A proline, followed at once by a second proline and a glycine, marks out a loop on the endoribonuclease YbeY from Fastidiosibacteraceae. This loop and the largely acidic surface beside it are the site for a helical minibinder of 66 residues.

The target: MLEIDINNPNALYLPAEDKLNTWAEHTLKFLNKAQAIISIEVVNADEMQHYNNNYRAKDKPTNILSFPFEAPPGLPKDNETEHFLGDLIICPEVLQKEAKEQHKLLDAHWCHILIHGILHLVGYDHIDEEDALEMESIEIALLAELGIDNPYVEK

The starting binder: RERREVIREISRLYREMKARFDEEEVDEIFREAFAVYDYRVENGEENADDKLLRMLQAAKAALAAR

Modelled complex:
């Protein structure tokens, strides 16, 4: 069972929650996760710039930051601590700008970025070329199953 | 109090403290805090989650003040 905790205090744009749930459940089914808890924080560009600078030393906003849950030593094990995947911090303003610049439907771009973030929460990365190709292949396949075109064709 | 909110706050504190302070020292602080937490839960204390978060927040503040 997937649970998404969304914190959107500034009422910034989101796709409908049933879409977000559908996209996340699709991704988790591929990953063979029967249970998962994901936290999403929706931030404006200034807040994202602050996060991105503090955690990556880049003083600019970005589309998404993914923080996999790292269990501190001694954390009691229960259903929630065992299934919490971590935090996604998402900036809708950056996603909207990217979709416009790349001629993508906004919700299609959101779907891609959400899948991308979830893959990071479970340990995929794109630091080297082999890992990047694997992660992109999974994203392309999941998006295709959802009826969304390959986002990487405008290379 | 909701358990998910406590877990999110624990995750945030651990991430922040590891980014700013010595990892071994941070790990020992969390290990000790959870040992105290486990003892409180075993003895039926009502506010164990709140006391855990306050202990971790105080440890973060103490490290920052050094």
């Amino acid at each position: 069972m997937l649970e998404i905790d969304i914190n959107n205090p500034n009422a910034l744009y989101l796709p409908a929650e049933d879409k977000l749930n559908t996209w996340a459940e699709h991704t988790l089914k591929f990953l063979n996760k029967a249970q998962a808890i994901i936290s999403i924080e929706v931030v404006n560009a200034d807040e994202m710039q602050h996060y991105n600078n503090n955690y990556r030393a880049k003083d600019k906003p970005t589309n998404i930051l993914s923080f996999p849950f790292e269990a501190p030593p001694g954390l009691p094990k229960d259903n929630e601590t065992e299934h919490f995947l971590g935090d996604l911090i998402i900036c809708p303003e950056v996603l909207q700008k990217e979709a416009k610049e790349q001629h993508k439907l906004l919700d299609a771009h959101w779907c891609h970025i959400l899948i991308h973030g979830i893959l990071h929460l479970v340990g995929y990365d794109h630091i080297d070329e082999e890992d990047a190709l694997e992660m992109e292949s999974i994203e392309i396949a999941l998006l295709a199953e959802l009826g969304i075109d390959n986002p990487y064709v405008e290379k | 109090r909701e358990r998910r909110e406590v877990i999110r706050e624990i995750s945030r504190l651990y991430r922040e403290m590891k980014a700013r302070f010595d990892e071994e020292e941070v790990d020992e602080i969390f290990r000790e805090a959870f040992a105290v937490y486990d003892y409180r839960v075993e003895n039926g204390e009502e506010n164990a989650d709140d006391k855990l978060l306050r202990m971790l927040q105080a440890a973060k503040a103490a490290l920052a003040a050094r």

That proline is the target's P72, and every residue numbered above 66 likewise belongs to the target. The binder's first helix lies along F69 and the acidic residues, while its second meets the loop from P72 to P76. All structures and binding outcomes here come from computation, with nothing measured. Each variant is made from the best design so far, called the reference, and compared with it.

What happens with R3Q+R4K? The binder's R3 forms a salt bridge with D78 and rests against E80, and its R4 pairs with the target's E3, D5 and E80. The change is predicted to be harmless. Q3 only grazes E80, while K4 keeps the bridge to the target's E3 and a backbone hydrogen bond with E80. The lost charge pairs probably contribute little, as is common where water competes for them.

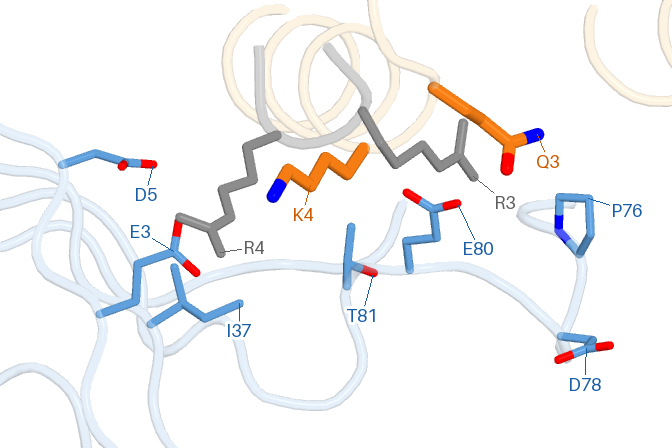
R3Q+R4K near the target's E3, D5, D78 and E80, with old side chains in gray, new ones in orange and target residues in blue. Each close-up shows one of several predicted models, with close polar atoms joined by dashes; the text follows the consensus of the predictions, so the two can differ.

How does D27E+F30M fare? In the second helix, D27 lies against P73 and F30 against P72. Computed binding goes down. E27 still meets P73, and M30 reaches both prolines. A flexible methionine may be a poorer partner for proline than a flat aromatic ring, although the two mutations cannot be separated here.

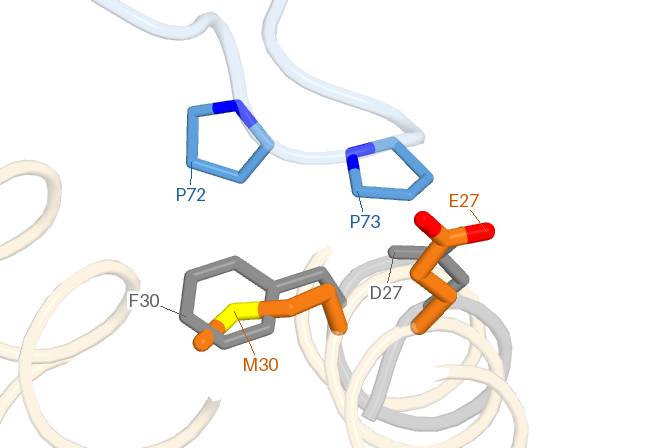
D27E+F30M beside the target's P72 and P73.

What about Y14H, where the first helix's tyrosine covers E70, P72 and P73? Predicted affinity stays about level. Histidine gives up E70 but stays on both prolines, which suggests that a smaller aromatic ring can do the job.

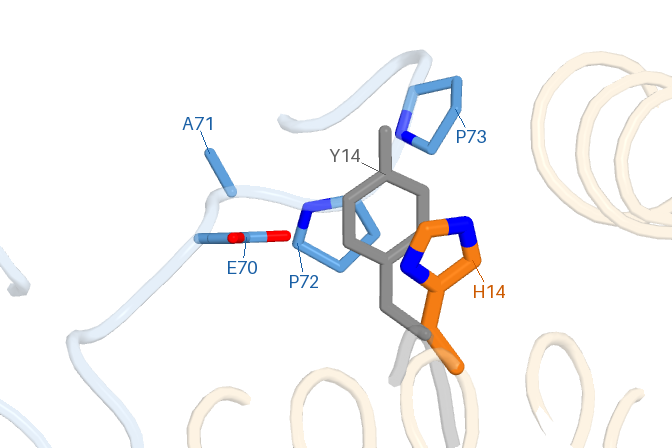
Y14H with the target's E70, P72 and P73.

Y37, further along the second helix, leans on P76, so what does Y37A do? Computed binding hardly moves. Alanine has no lasting contact with the target, so this contact at the edge of the site appears dispensable.

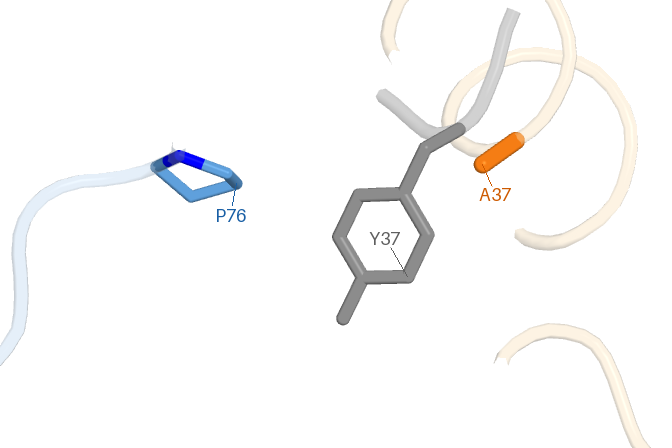
Y37A next to the target's P76.

What follows from F34L+N47D? F34 spreads over P72, G74, L75 and P76, whereas N47 sits in a binder loop, clear of the target. The pair is predicted to be harmless. L34 loses P76 but holds the rest, and D47 stays out of contact. A medium-sized hydrophobic side chain seems enough at 34 when its neighbours are unchanged.

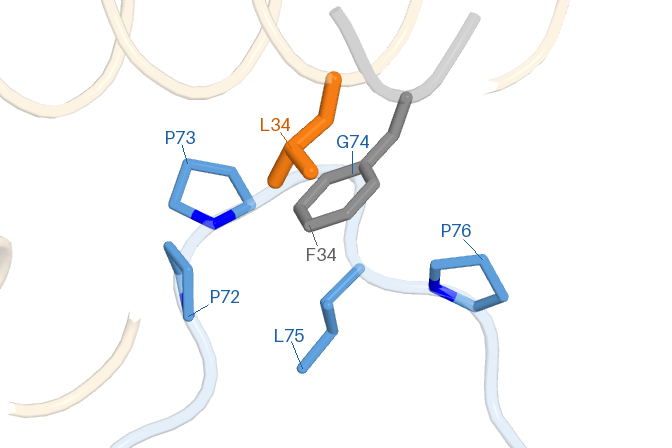
F34L against the target's loop from P72 to P76.

And Y14N+F34Y, which alters the ring over E70, P72 and P73 along with the ring over P72 and G74 to P76? Predicted affinity is far lower, and the binder can no longer be placed reliably on the target. Asparagine removes an aromatic face, and tyrosine brings a hydroxyl to a mostly nonpolar patch. Either could be responsible.

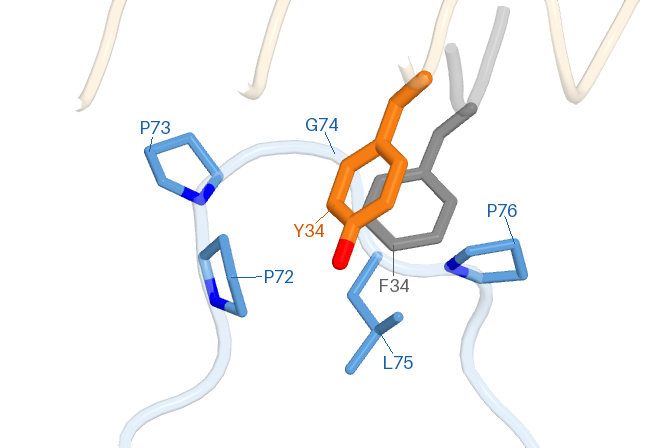
F34Y with the target's P72, G74, L75 and P76.

What does R3K make of the arginine's salt bridge with D78 and its contact with E80? Computed binding is essentially unchanged. Lysine keeps both, as one might expect from another long, positive side chain.

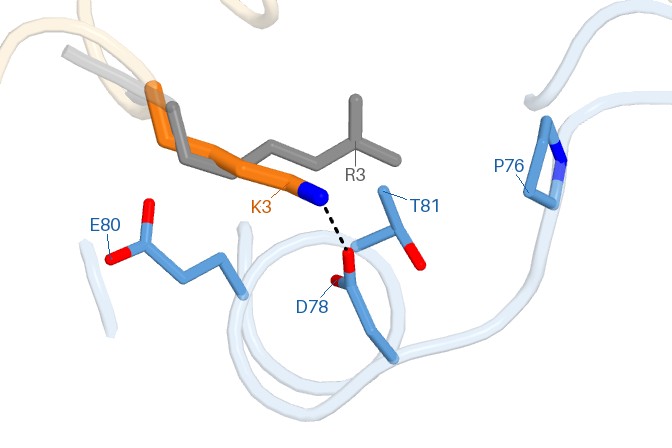
R3K near the target's D78 and E80.

How does the binder respond to R8H+F30W+F34L? R8 pairs with the target's D5 and touches its S39 and F84, while F30 and F34 share P72, with F34 extending to P76. The combination is predicted to be harmful. The binder shifts, H8 keeps only F84, and L34 only G74. W30 covers P72, P73 and L75 and hydrogen bonds to the P73 backbone. Since L34 was tolerated earlier, the bulky tryptophan or the lost arginine is the likelier cause.

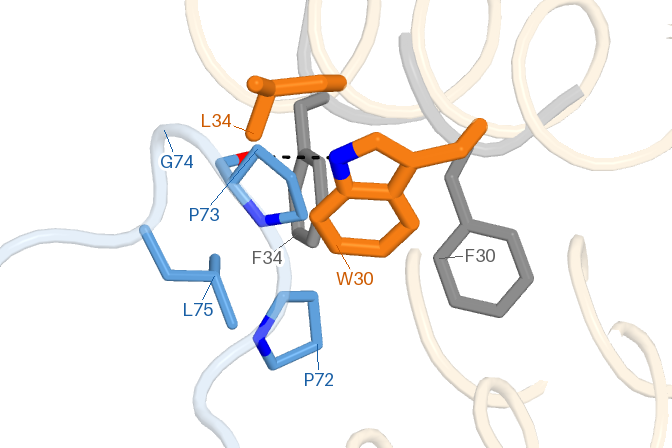
F30W and F34L by the target's P72 to L75, with the old binder laid onto the new pose.

What of F30A alone, given that the phenylalanine touches just P72? Predicted affinity is lower. Alanine scarcely reaches the prolines, and in the first helix I10 loses P72 while I7 loses E80 and F84. The ring probably both covers the proline and supports the binder's packing around it.

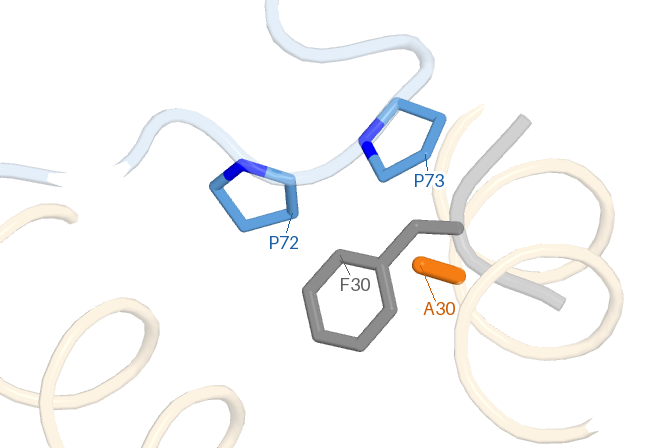
F30A facing the target's P72 and P73.

Where does R3I+F30L+F34R lead? It replaces the arginine paired with D78 and both phenylalanines on P72. Computed binding falls. I3 touches only E80, L30 meets both prolines, and R34 trades its packing for a hydrogen bond to the G74 backbone. Position 3 has already lost its charge without cost, so the missing aromatic cover on the loop is the more plausible explanation.

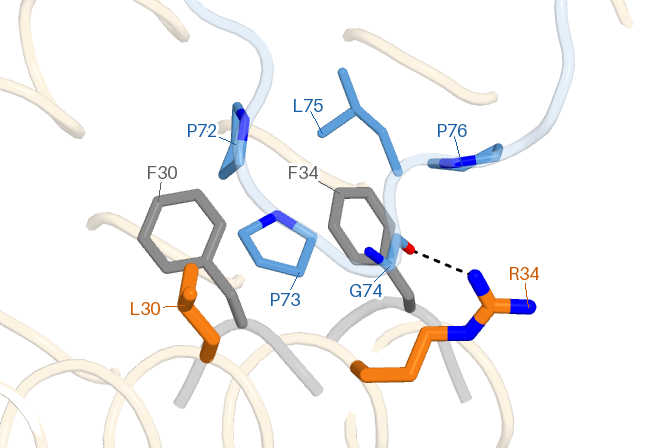
F30L and F34R at the target's P72 to P76, with the old binder laid onto the new pose.

What does R4G do, when the binder's R4 forms salt bridges with the target's E3, D5 and E80? It is predicted to be harmless. Glycine only brushes E80, and the binder's R12 picks up a bridge to D87. That may compensate, or the original bridges may simply be worth little.

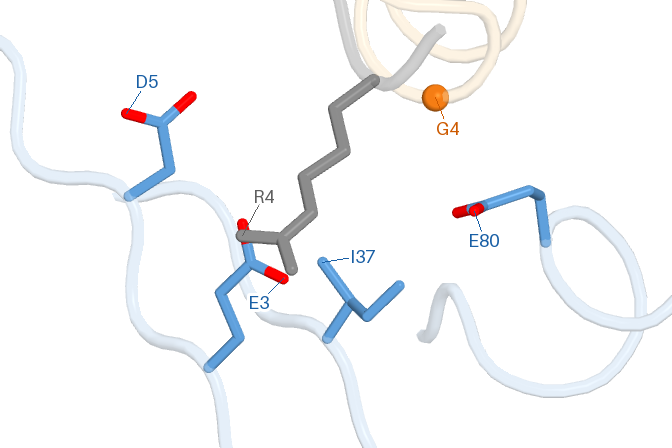
R4G with the target's E3, D5 and E80.

And R4D, which reverses the charge facing those same acidic residues? Predicted affinity is again about the same, even though D4 sits close to the like charge of E80. With lysine, glycine and aspartate all tolerated, position 4 is probably exposed enough for water to screen its charge.

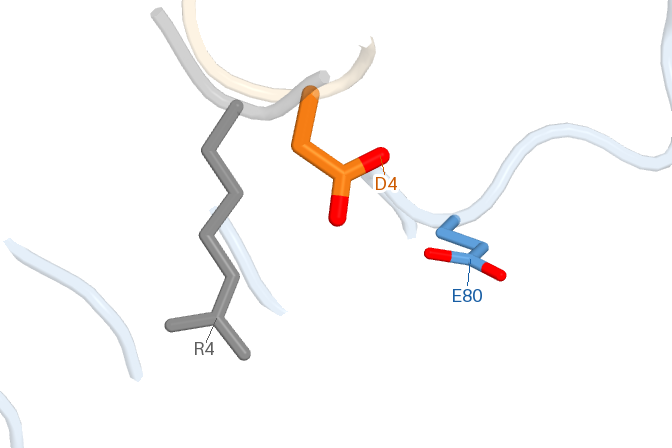
R4D near the target's E80, with the old binder laid onto the new pose.

What comes of R3Y+I7L? R3 meets D78 and E80, and one helical turn along, I7 sits among F69, E80, T81 and F84. Computed binding goes up, and this variant becomes the reference. Y3 hydrogen bonds to D78 and lies against both D78 and E80. L7 exchanges F84 for L75, and the binder's S11 gains a hydrogen bond to the E70 backbone. The broad ring and the differently branched leucine may seat the first helix better, but neither can be credited alone.

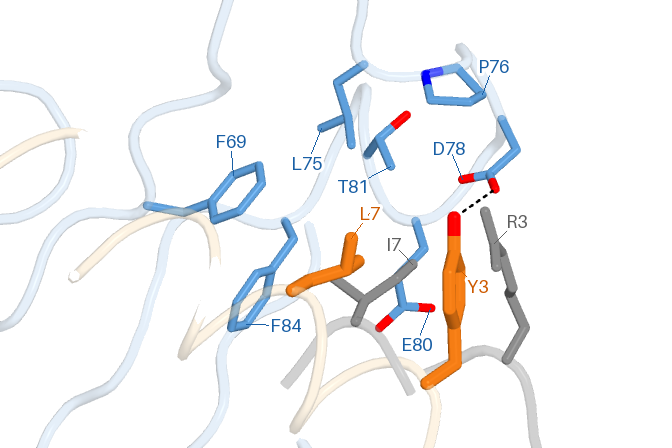
R3Y+I7L among the target's F69, L75, D78, E80, T81 and F84.

How does L7E+S11D+F30W turn out? L7 nestles against F69, L75, E80 and T81, S11 touches F69 and bonds to the E70 backbone, and F30 rests on P72. The set is predicted to be very harmful, and no dependable bound arrangement emerges. Placing carboxylates against nonpolar residues on an already acidic target is probably costly, and the tryptophan may add crowding.

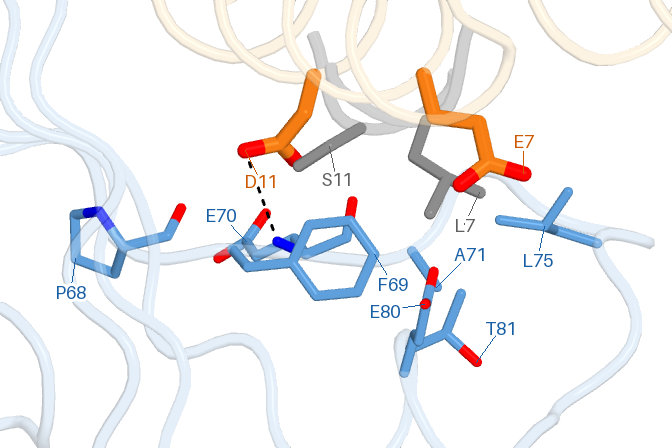
L7E and S11D near the target's F69, E70, L75 and E80.

What about E23T+V41K+E46P? The binder's E23 and V41 are in the second helix and its E46 is in a loop, none in steady contact with the target. Predicted affinity is higher, and all three mutations pass into the new reference. The new residues also stay clear of the target, so contacts do not explain the gain. A less negative binder may suit this acidic surface, or the proline may stiffen the binder's loop.

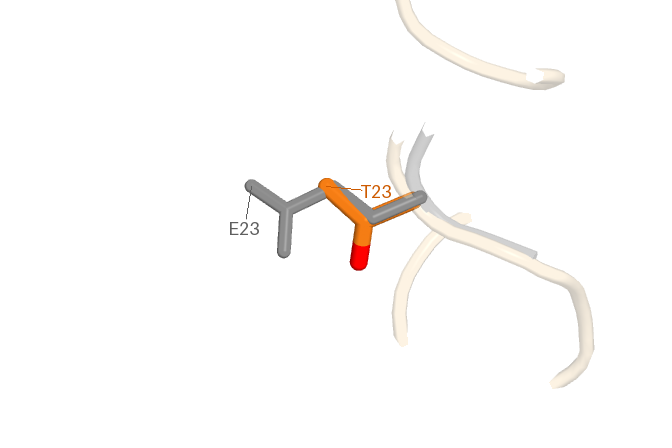
E23T, with the old binder laid onto the new pose and no target residue near enough to draw.

What does S11D do by itself, where serine lies against F69 and E70 and bonds to the E70 backbone? Computed binding drops steeply. Aspartate loses that hydrogen bond, touches F69 and F84, and comes close to the negative D87. Unlike position 4, this spot seems too enclosed for water to soften the charge. This mutation could be enough to account for the result of L7E+S11D+F30W.

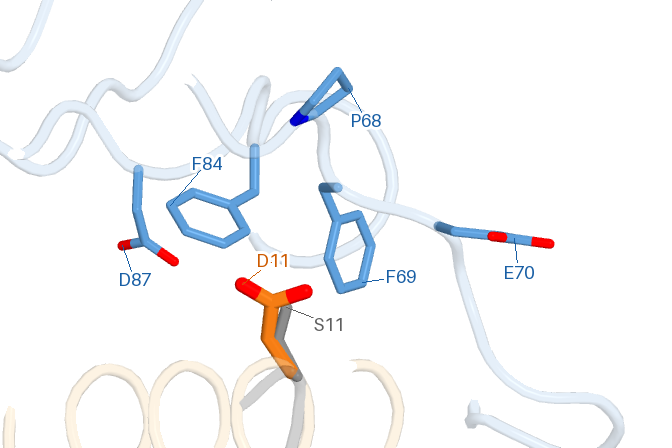
S11D with the target's F69, E70, F84 and D87, the old binder laid onto the new pose.

How does S11A+F34L+D38A compare? S11 has its hold on F69 and E70, F34 now spans P72 to P76, and the binder's D38 only skims P76. Predicted affinity goes down. A11 keeps F69 but has no hydroxyl to offer E70, L34 gives up P73 and P76, and A38 is out of contact. The lost hydrogen bond is a reasonable suspect, though thinner cover on the loop may also count.

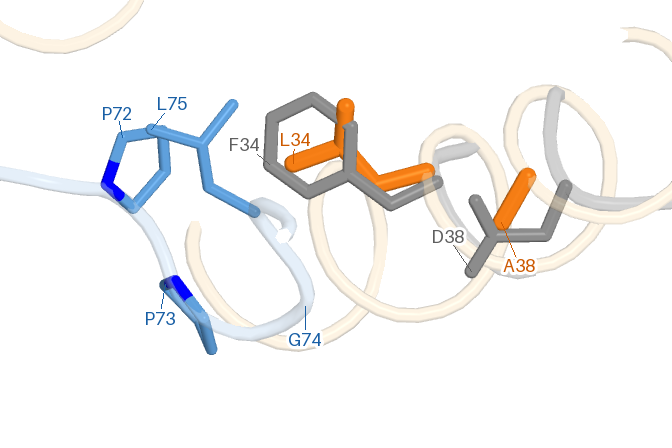
F34L and D38A by the target's P72 to L75, with the old binder laid onto the new pose.

What happens with Y14V+F34W, which replaces the tyrosine on E70, P72 and P73 and the phenylalanine along the loop? The pair is predicted to be strongly harmful, leaving no trustworthy model of the complex. Valine lacks a ring to lay on the prolines, and tryptophan may be too large for its place. As with Y14N+F34Y, the two effects cannot be told apart.

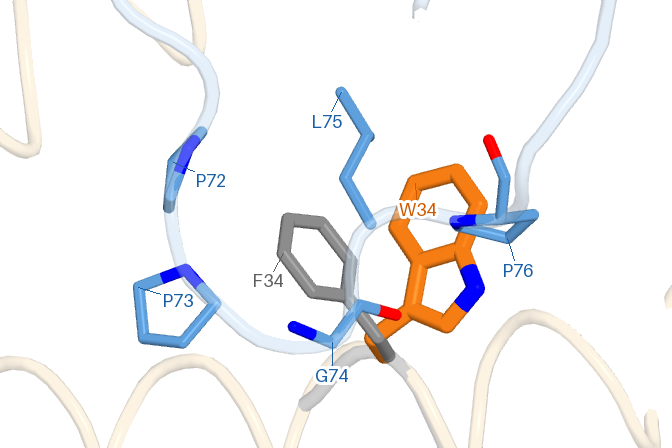
F34W at the target's P72 to P76, with the variant laid onto the earlier design's pose.

And D38A on its own, replacing a second-helix aspartate that hardly reaches P76? It is predicted to be helpful and is carried forward. Alanine makes no steady contact, so the benefit is probably indirect: it favors a helix more than aspartate does, and it removes a negative charge near an acidic target. The loss with S11A+F34L+D38A therefore likely comes from the other two mutations.

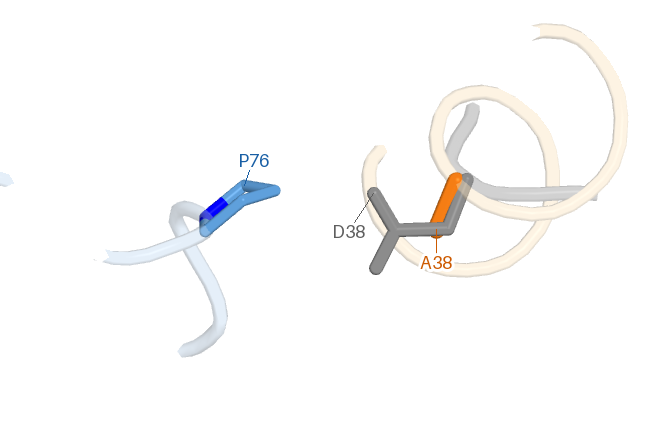
D38A near the target's P76.

This variant is the best overall, carrying R3Y+I7L+E23T+D38A+V41K+E46P. Its predicted affinity is far higher than that of the starting design, and its interface is modelled with confidence.

The final binder: REYREVLREISRLYREMKARFDTEEVDEIFREAFAVYAYRKENGEPNADDKLLRMLQAAKAALAAR

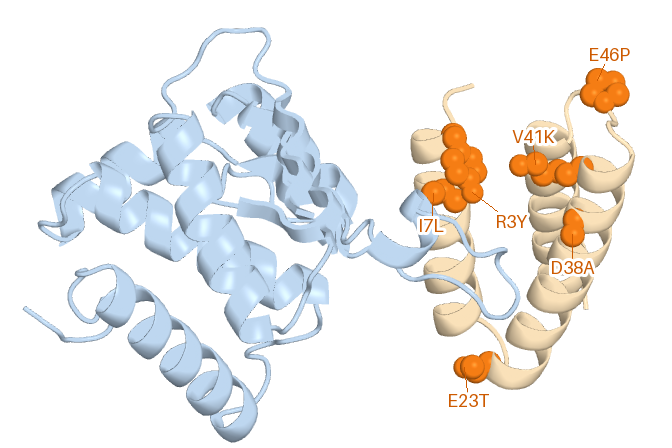
The whole final complex, with the target in pale blue, the binder in pale orange and the side chains that differ from the start as orange spheres.

For this target, the predictions favor a binder that surrounds P72 and its loop with rings and hydrophobic side chains. Phenylalanine is preferred at binder position 30, where every variant with a replacement has lower computed binding, although only alanine is tested alone. Position 14 appears to need an aromatic ring, either tyrosine or histidine. Phenylalanine is the safest choice at 34, with leucine tolerated in one setting. Along the first helix, the favored arrangement is a small, uncharged serine at 11 that bonds to the E70 backbone, together with leucine at 7 against F69 and L75 and tyrosine at 3 against D78 and E80.

Binder positions 4 and 37 are permissive despite their contacts. Away from the main interface, the predictions favor alanine at 38 and the combination of T23, K41 and P46, changes that make the binder less negative. Above all, they argue against aspartate at 11. They also caution against trimming the ring at 30, or giving up the ring at 14 while enlarging the one at 34.